The surface in question is a patch of strands and loops on a MORN repeat variant from Paenibacillus, where aromatic rings lie among acidic side chains and glycines. A helical minibinder of 73 residues covers it. All structures and outcomes here are computed predictions, and none has been measured.

Target sequence: MEEINILSKEEVLLNGLEFTGDVCFDGDYGDQIFDKSIEDGGNPVTGLVYEKYRNGNLAHYCYYVDGVPDGAYVTYYADGKIEGFKRMRNGAIAGKSISWFKNGEIRSTSVS

Starting binder sequence: MTKKEAIALVREIFKNAGPDILISEKKEKASASARLLDAAGVSKRLIKKFIKEMNKPDYLKNLERILAEIEAN

Here is the predicted structure of the unmutated complex.
Amino acid sequence: MEEINILSKEEVLLNGLEFTGDVCFDGDYGDQIFDKSIEDGGNPVTGLVYEKYRNGNLAHYCYYVDGVPDGAYVTYYADGKIEGFKRMRNGAIAGKSISWFKNGEIRSTSVS
Amino acid sequence: MTKKEAIALVREIFKNAGPDILISEKKEKASASARLLDAAGVSKRLIKKFIKEMNKPDYLKNLERILAEIEAN
């Protein structure tokens, strides 16, 4: 069974690139993310990226390789409780997926 | 699928989208929309312009502008 590793929120906020208005999406059908627009010399992102809800709580994080999801992708409810985990490879779900109810109980698991 | 049908589906995808949308959610909606526009025969140039317009500030106004351009061409 594939082991999952979920980063602490502190580690994500300390080490990740925040998905703000400077980060943009481009490529075929907008599937790649860049650290700024290509016209301004932007490069596809490699590394940990996160986004926050307007209330300041972590909304999700994901690892990217050349602007495409590759690695752990973790989502949270707006109240801060974990919502989901997906293993990504080259932009597609490839591996274990878990979802949770707000009460912390597992809603589903799958492997693709 | 006709171009008008694809434009209607794109409007439906963004129906409840607001100015405070998560950027990741905007990306997913824009990507799904771009695929619909492609399936309707919209040119690659206009699809690329659509993606560019969704990245700009005030994306909801840009959405209406680019859909009007797509319908006219």

At the start, a binder loop lies against the target's E51, Y53, R54 and A59. The binder's second helix runs past the target's F19, F25, Y29 and D31, and its third helix meets F25 and Y29 as well. Each variant makes one or more swaps in the running best and is compared with it.

Q: The binder's K27, in the second helix, rests against the target's F25, D31 and I33. What does K27M do?

A: Computed binding goes up, and this variant becomes the running best. M27 keeps the lysine's partners and also reaches the target's F19 and Q32, although the binder's S31 loses its hydrogen bond to the target's D31. A flexible, uncharged chain probably settles more comfortably among these largely nonpolar neighbors.

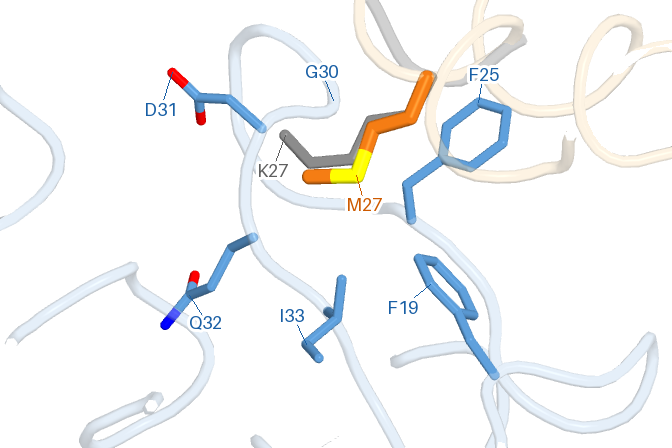
The K27M swap, with the old side chain in gray, the new one in orange and target residues including F19, F25 and I33 in blue. These views use one predicted model apiece and draw its polar contacts as dashes; the text follows the consensus of the predictions, so the two can differ.

Q: The binder's D20 forms a salt bridge with the target's R54, its D38 hydrogen-bonds to the target's Y29, and its I51 lies against the target's F25, Y29 and G30. How do D20P, D38E and I51L fare together?

A: They are predicted to destabilize the complex greatly. P20 still touches R54 but has no charge to pair with it, L51 loses F25, and E38 keeps the bond to Y29. The binder's S24 and N55 also lose packing against the target's F19 and C24, respectively. The missing salt bridge and the poorer fit at 51 are both plausible causes.

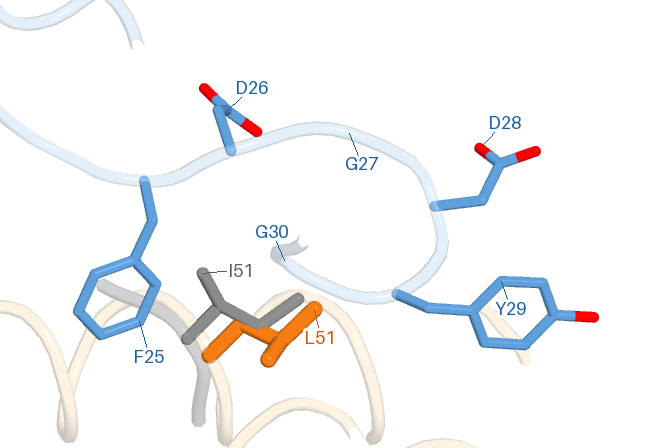
The I51L swap beside the target's F25, Y29 and G30.

Q: The binder's R35 lies on the target's Y29 and makes a salt bridge with its D31. What comes of R35Y?

A: The swap is predicted to be harmless but brings no gain, so it is not kept. Y35 also lies on Y29 and offers D31 a hydrogen bond. A positive charge seems dispensable here.

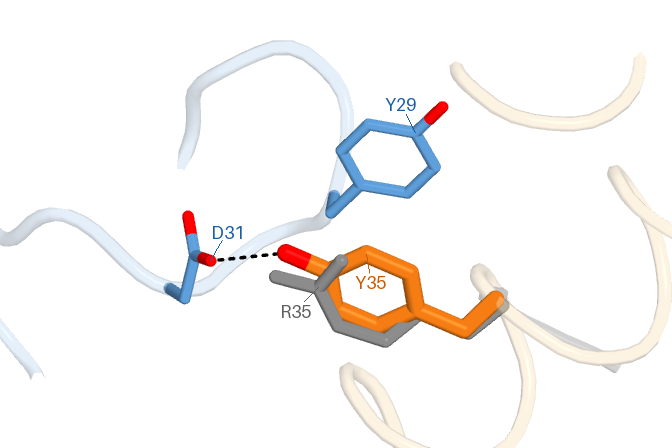
The R35Y swap with the target's Y29 and D31.

Q: In the third helix, the binder's I51 meets the target's F25, Y29 and G30. What happens with I51P?

A: Computed binding goes down sharply. P51 touches only G30. The binder's I47 picks up the target's Y29, but its A30 loses the target's F25, and its M27 loses the target's D31 and Q32. Proline has less reach than isoleucine and lacks the backbone hydrogen a helix uses, so it probably disturbs both the local packing and the helix.

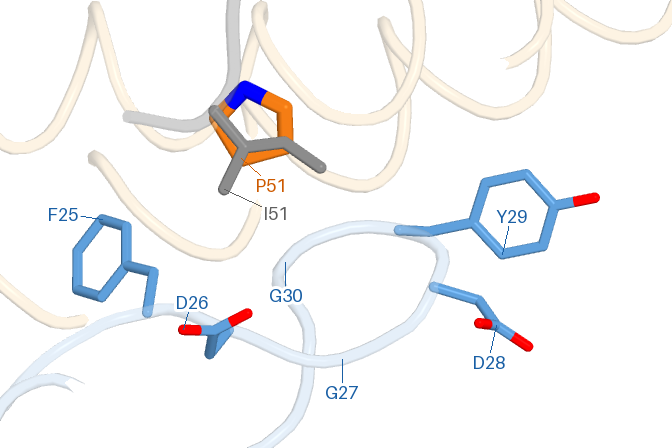
The I51P swap next to the target's stretch from F25 to G30.

Q: From the loop, the binder's L22 nestles against the target's E51, Y53 and A59. How does L22A fare?

A: It is predicted to be very harmful. A22 only grazes the target's E51, and the binder's N55 loses contact with the target's C24. Leucine apparently fills a space that a methyl group leaves mostly empty.

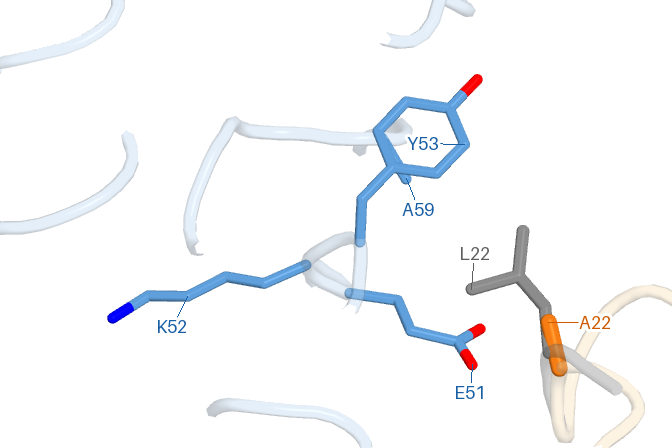
The L22A swap with the target's E51, K52, Y53 and A59.

Q: The binder's A34 and D38 both touch the target's Y29, D38 with a hydrogen bond, while its N55 rests on the target's C24 and F25 and bonds to the F25 backbone. What follows from A34I, D38F and N55G?

A: The combination is predicted to destabilize the complex severely. No reliable binding arrangement emerges, so there are no new contacts to read. Crowding around Y29, the removal of hydrogen-bonding groups and a glycine that loosens the helix could each contribute.

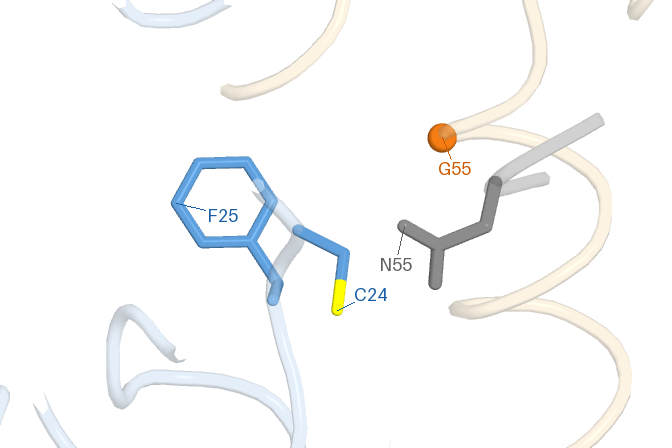
The N55G swap with the target's C24 and F25.

Q: The binder's M27 spans the target's F19, F25, D31, Q32 and I33. What is the effect of M27L?

A: Computed binding goes down. L27 retains only F25. Leucine is nonpolar too, but shorter and branched, which suggests that methionine's reach and flexibility matter along with its greasiness.

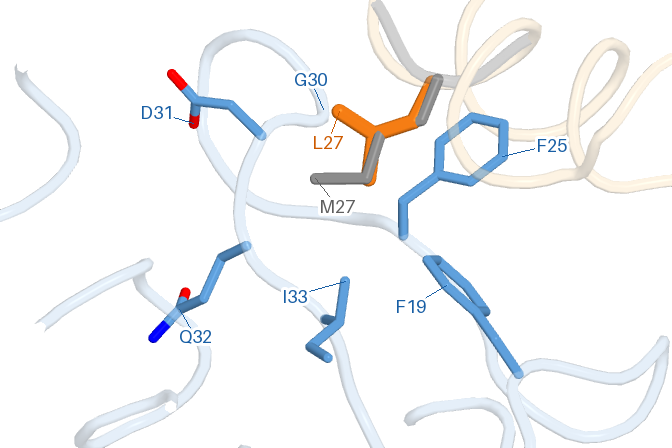
The M27L swap among the target's F19, F25, D31, Q32 and I33.

Q: With the binder's M27 touching those same target residues, from F19 to I33, what about M27E?

A: This swap is predicted to be harmful. E27 contacts only the target's F25, and the binder's N55 loses the target's C24. A carboxylate is probably ill suited to a place bordered by nonpolar groups and the target's acidic D31.

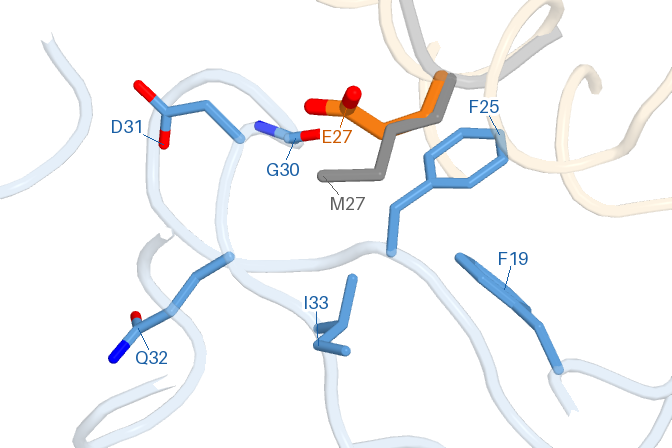
The M27E swap near the target's F19, F25, D31 and I33.

Q: The binder's L22 sits on the target's E51, Y53 and A59, its M27 on the patch around the target's F25, and its D38 on the target's Y29. What do L22I, M27K and D38E do together?

A: Computed binding goes down by a large margin. I22 misses A59, K27 touches only the target's F25 and I33, and E38 preserves the contacts of aspartate. Restoring lysine undoes an earlier gain and likely explains part of the drop. The different branching at 22 may add to it, though the shares cannot be separated.

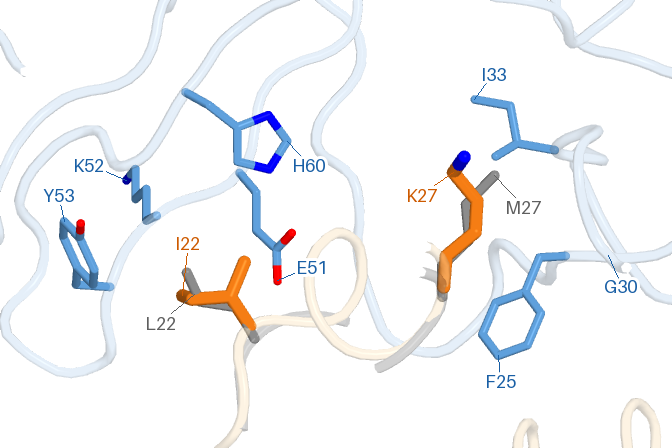
The M27K and L22I swaps with target residues including F25, I33, E51 and Y53.

Q: The binder's A34, in the second helix, sets its methyl group against the target's Y29. What does A34G change?

A: It is predicted to destabilize the complex greatly. G34 hardly contacts Y29, and the binder's A30 loses the target's F25. Glycine both removes a snug contact and favors a helix less than alanine does, which may explain so large an effect from so small a change.

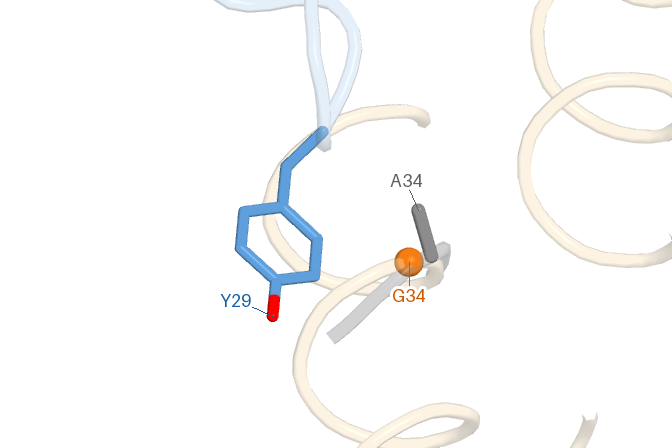
The A34G swap beside the target's Y29.

Q: The binder's R35 touches the target's Y29 and D31, while its K44, in the third helix, and R65, in the fourth, have no lasting target contact. How do R35Y, K44R and R65I fare?

A: Together they are predicted to be helpful, and all three enter the running best. Y35 again lies on Y29 and bonds to D31. R44 now rests against the target's D28 and hydrogen-bonds to its backbone, while I65 stays clear of the target. Since R35Y alone made no difference, the arginine's added reach is an attractive explanation, but no variant separates it from R65I.

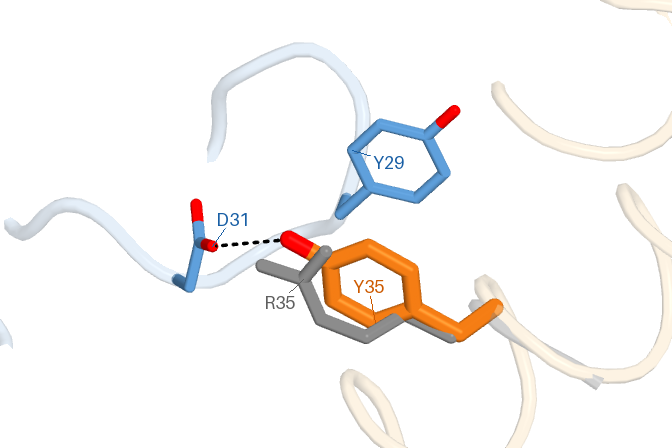
The R35Y swap alongside the target's Y29 and D31.

Q: The binder's D20 pairs with the target's R54. Its S24 touches the target's F19 and hydrogen-bonds to the target's E51 and H60, and its Y35 meets the target's Y29 and D31. What results from D20E, S24Y and Y35H?

A: Computed binding goes down. E20 keeps the salt bridge, and H35 stays on Y29 without bonding to D31. Y24 reaches the target's Y73 and keeps a backbone bond to E51, but gives up serine's side-chain bonds. The binder's M27 also loses the target's D31 and Q32. The bulky ring at 24 may shift the helix, although it is not tested alone.

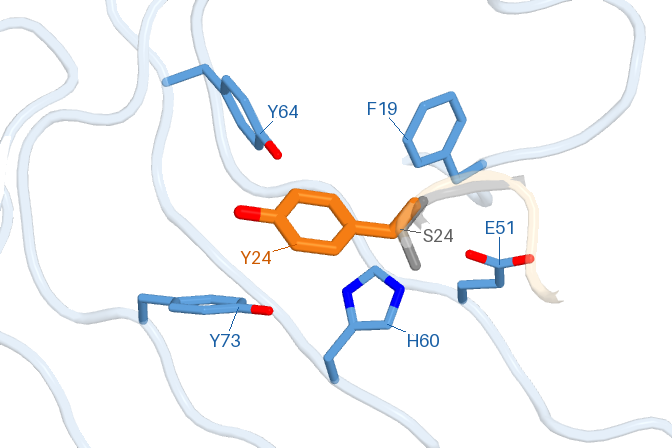
The S24Y swap with the target's F19, E51, H60, Y64 and Y73.

Q: At the start of the second helix, the binder's I23 touches the target's F19, T20 and F25 and makes a backbone hydrogen bond with the target's E51. What does I23K do?

A: It is predicted to stabilize the complex greatly, and it joins the running best. K23 gives up T20 and F25, keeps F19 and the bond to E51, and adds hydrogen bonds to the backbone of the target's G21 and V23. Lysine's carbon chain can lie along the ring while its amino tip reaches backbone carbonyls, a pairing isoleucine cannot offer and the likely source of the gain.

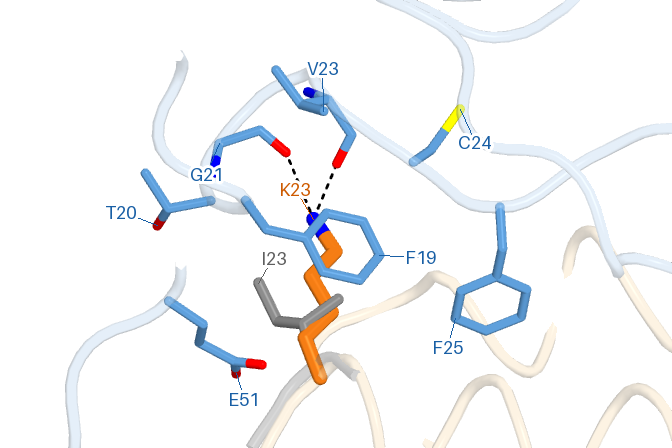
The I23K swap with target residues including F19, G21, V23 and E51.

Q: The binder's S24 bonds to the target's E51 and H60, its K26 leans on the target's F25, and its L60 has no consistent target contact. What is the outcome of S24R, K26R and L60K?

A: The trio is predicted to be very harmful. R24 bonds to the target's Y73 but loses the side-chain bonds to E51 and H60, and neither R26 nor K60 holds on to the target. The binder's N55 gains the target's C24, while its M27 loses the target's F19, D31 and Q32. Again a large residue at 24 coincides with poorer packing at 27, though the other swaps may share the blame.

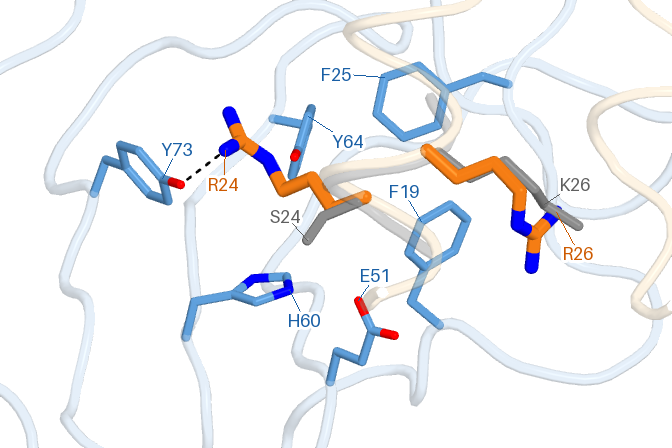
The S24R and K26R swaps with target residues including F19, F25, E51, H60 and Y73.

Q: The binder's K26 lies against the target's F25. How does K26Y turn out?

A: Computed binding goes down. Y26 still touches F25, but the binder's S24 no longer packs against the target's H60. The rigid ring may nudge the helix, though the contacts give no firm explanation.

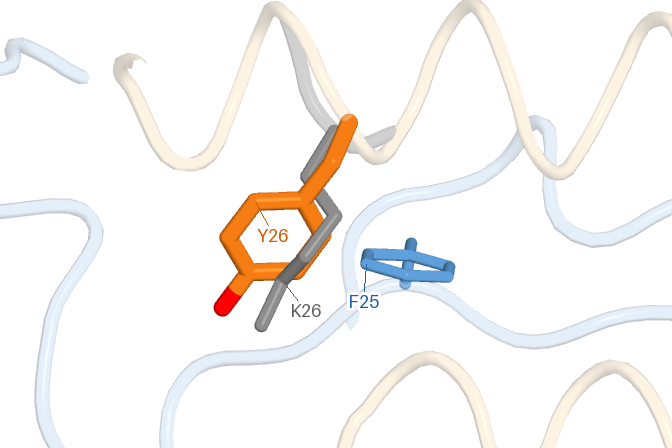
The K26Y swap beside the target's F25.

Q: The binder's K23 bonds to the backbone of the target's G21 and V23, its A30 touches the target's F25, and its I51 meets the target's F25, Y29 and G30. What happens with K23L, A30V and I51R?

A: They are predicted to destabilize the complex severely, and the binder finds no dependable placement. Leucine cannot make the bonds of lysine's tip, valine adds bulk next to F25, and arginine brings charge to an aromatic patch. Any of these could be responsible.

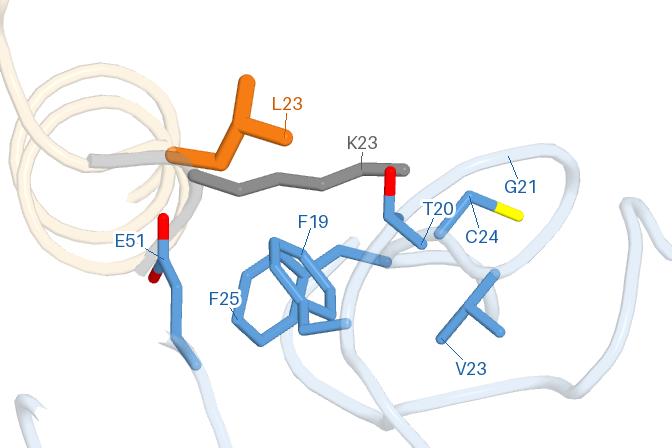
The K23L swap with target residues including F19, G21, V23 and F25.

Q: The binder's Y35 lies on the target's Y29 and hydrogen-bonds to its D31. What does Y35F do?

A: It is predicted to be harmless, with computed binding about level, and the running best keeps its tyrosine. F35 stays on Y29 but cannot bond to D31. Arginine, tyrosine and phenylalanine all fare similarly here, so a polar link to D31 appears to add little.

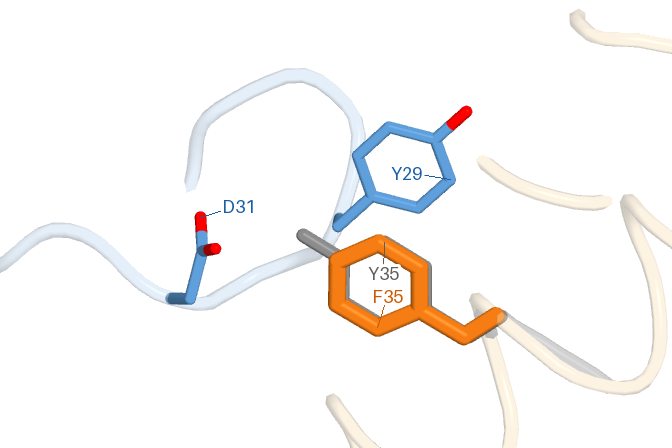
The Y35F swap with the target's Y29 and D31.

The best design overall carries I23K, K27M, R35Y, K44R and R65I, and its predicted binding is far stronger than that of the starting binder. Its interface is modelled with confidence and includes salt bridges from the binder's R44 to the target's D28 and from the binder's K52 to the target's E39.

Final binder sequence: MTKKEAIALVREIFKNAGPDILKSEKMEKASASAYLLDAAGVSRRLIKKFIKEMNKPDYLKNLEIILAEIEAN

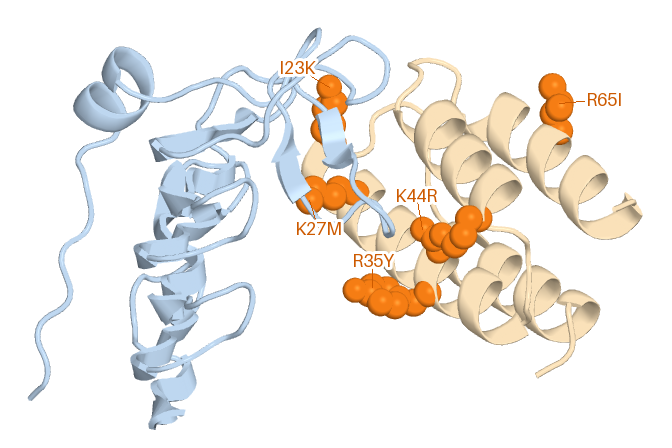
The whole final complex, with the target in pale blue, the binder in pale orange and the side chains that differ from the start as orange spheres.

For this target, the predictions favor closely fitted nonpolar side chains around its F19, F25 and Y29. On the binder, that means a long, flexible methionine at 27, a small alanine at 34 and isoleucine at 51, with leucine at 22 filling the space by the target's Y53 and A59. They also favor polar groups that reach the target's backbone, most clearly lysine at 23 and possibly arginine at 44. Lysine at 26 is preferred to tyrosine, while position 35 accepts arginine, tyrosine or phenylalanine against the target's Y29. Serine at 24, an acid at 20 and the hydrogen-bonding residues at 38 and 55 seem worth keeping, though these positions were changed only alongside others.

The predictions disfavor trimming the binder's L22 or A34, putting proline at 51, and placing a charge or a branched leucine at 27. With less certainty, they also weigh against bulky side chains at 24.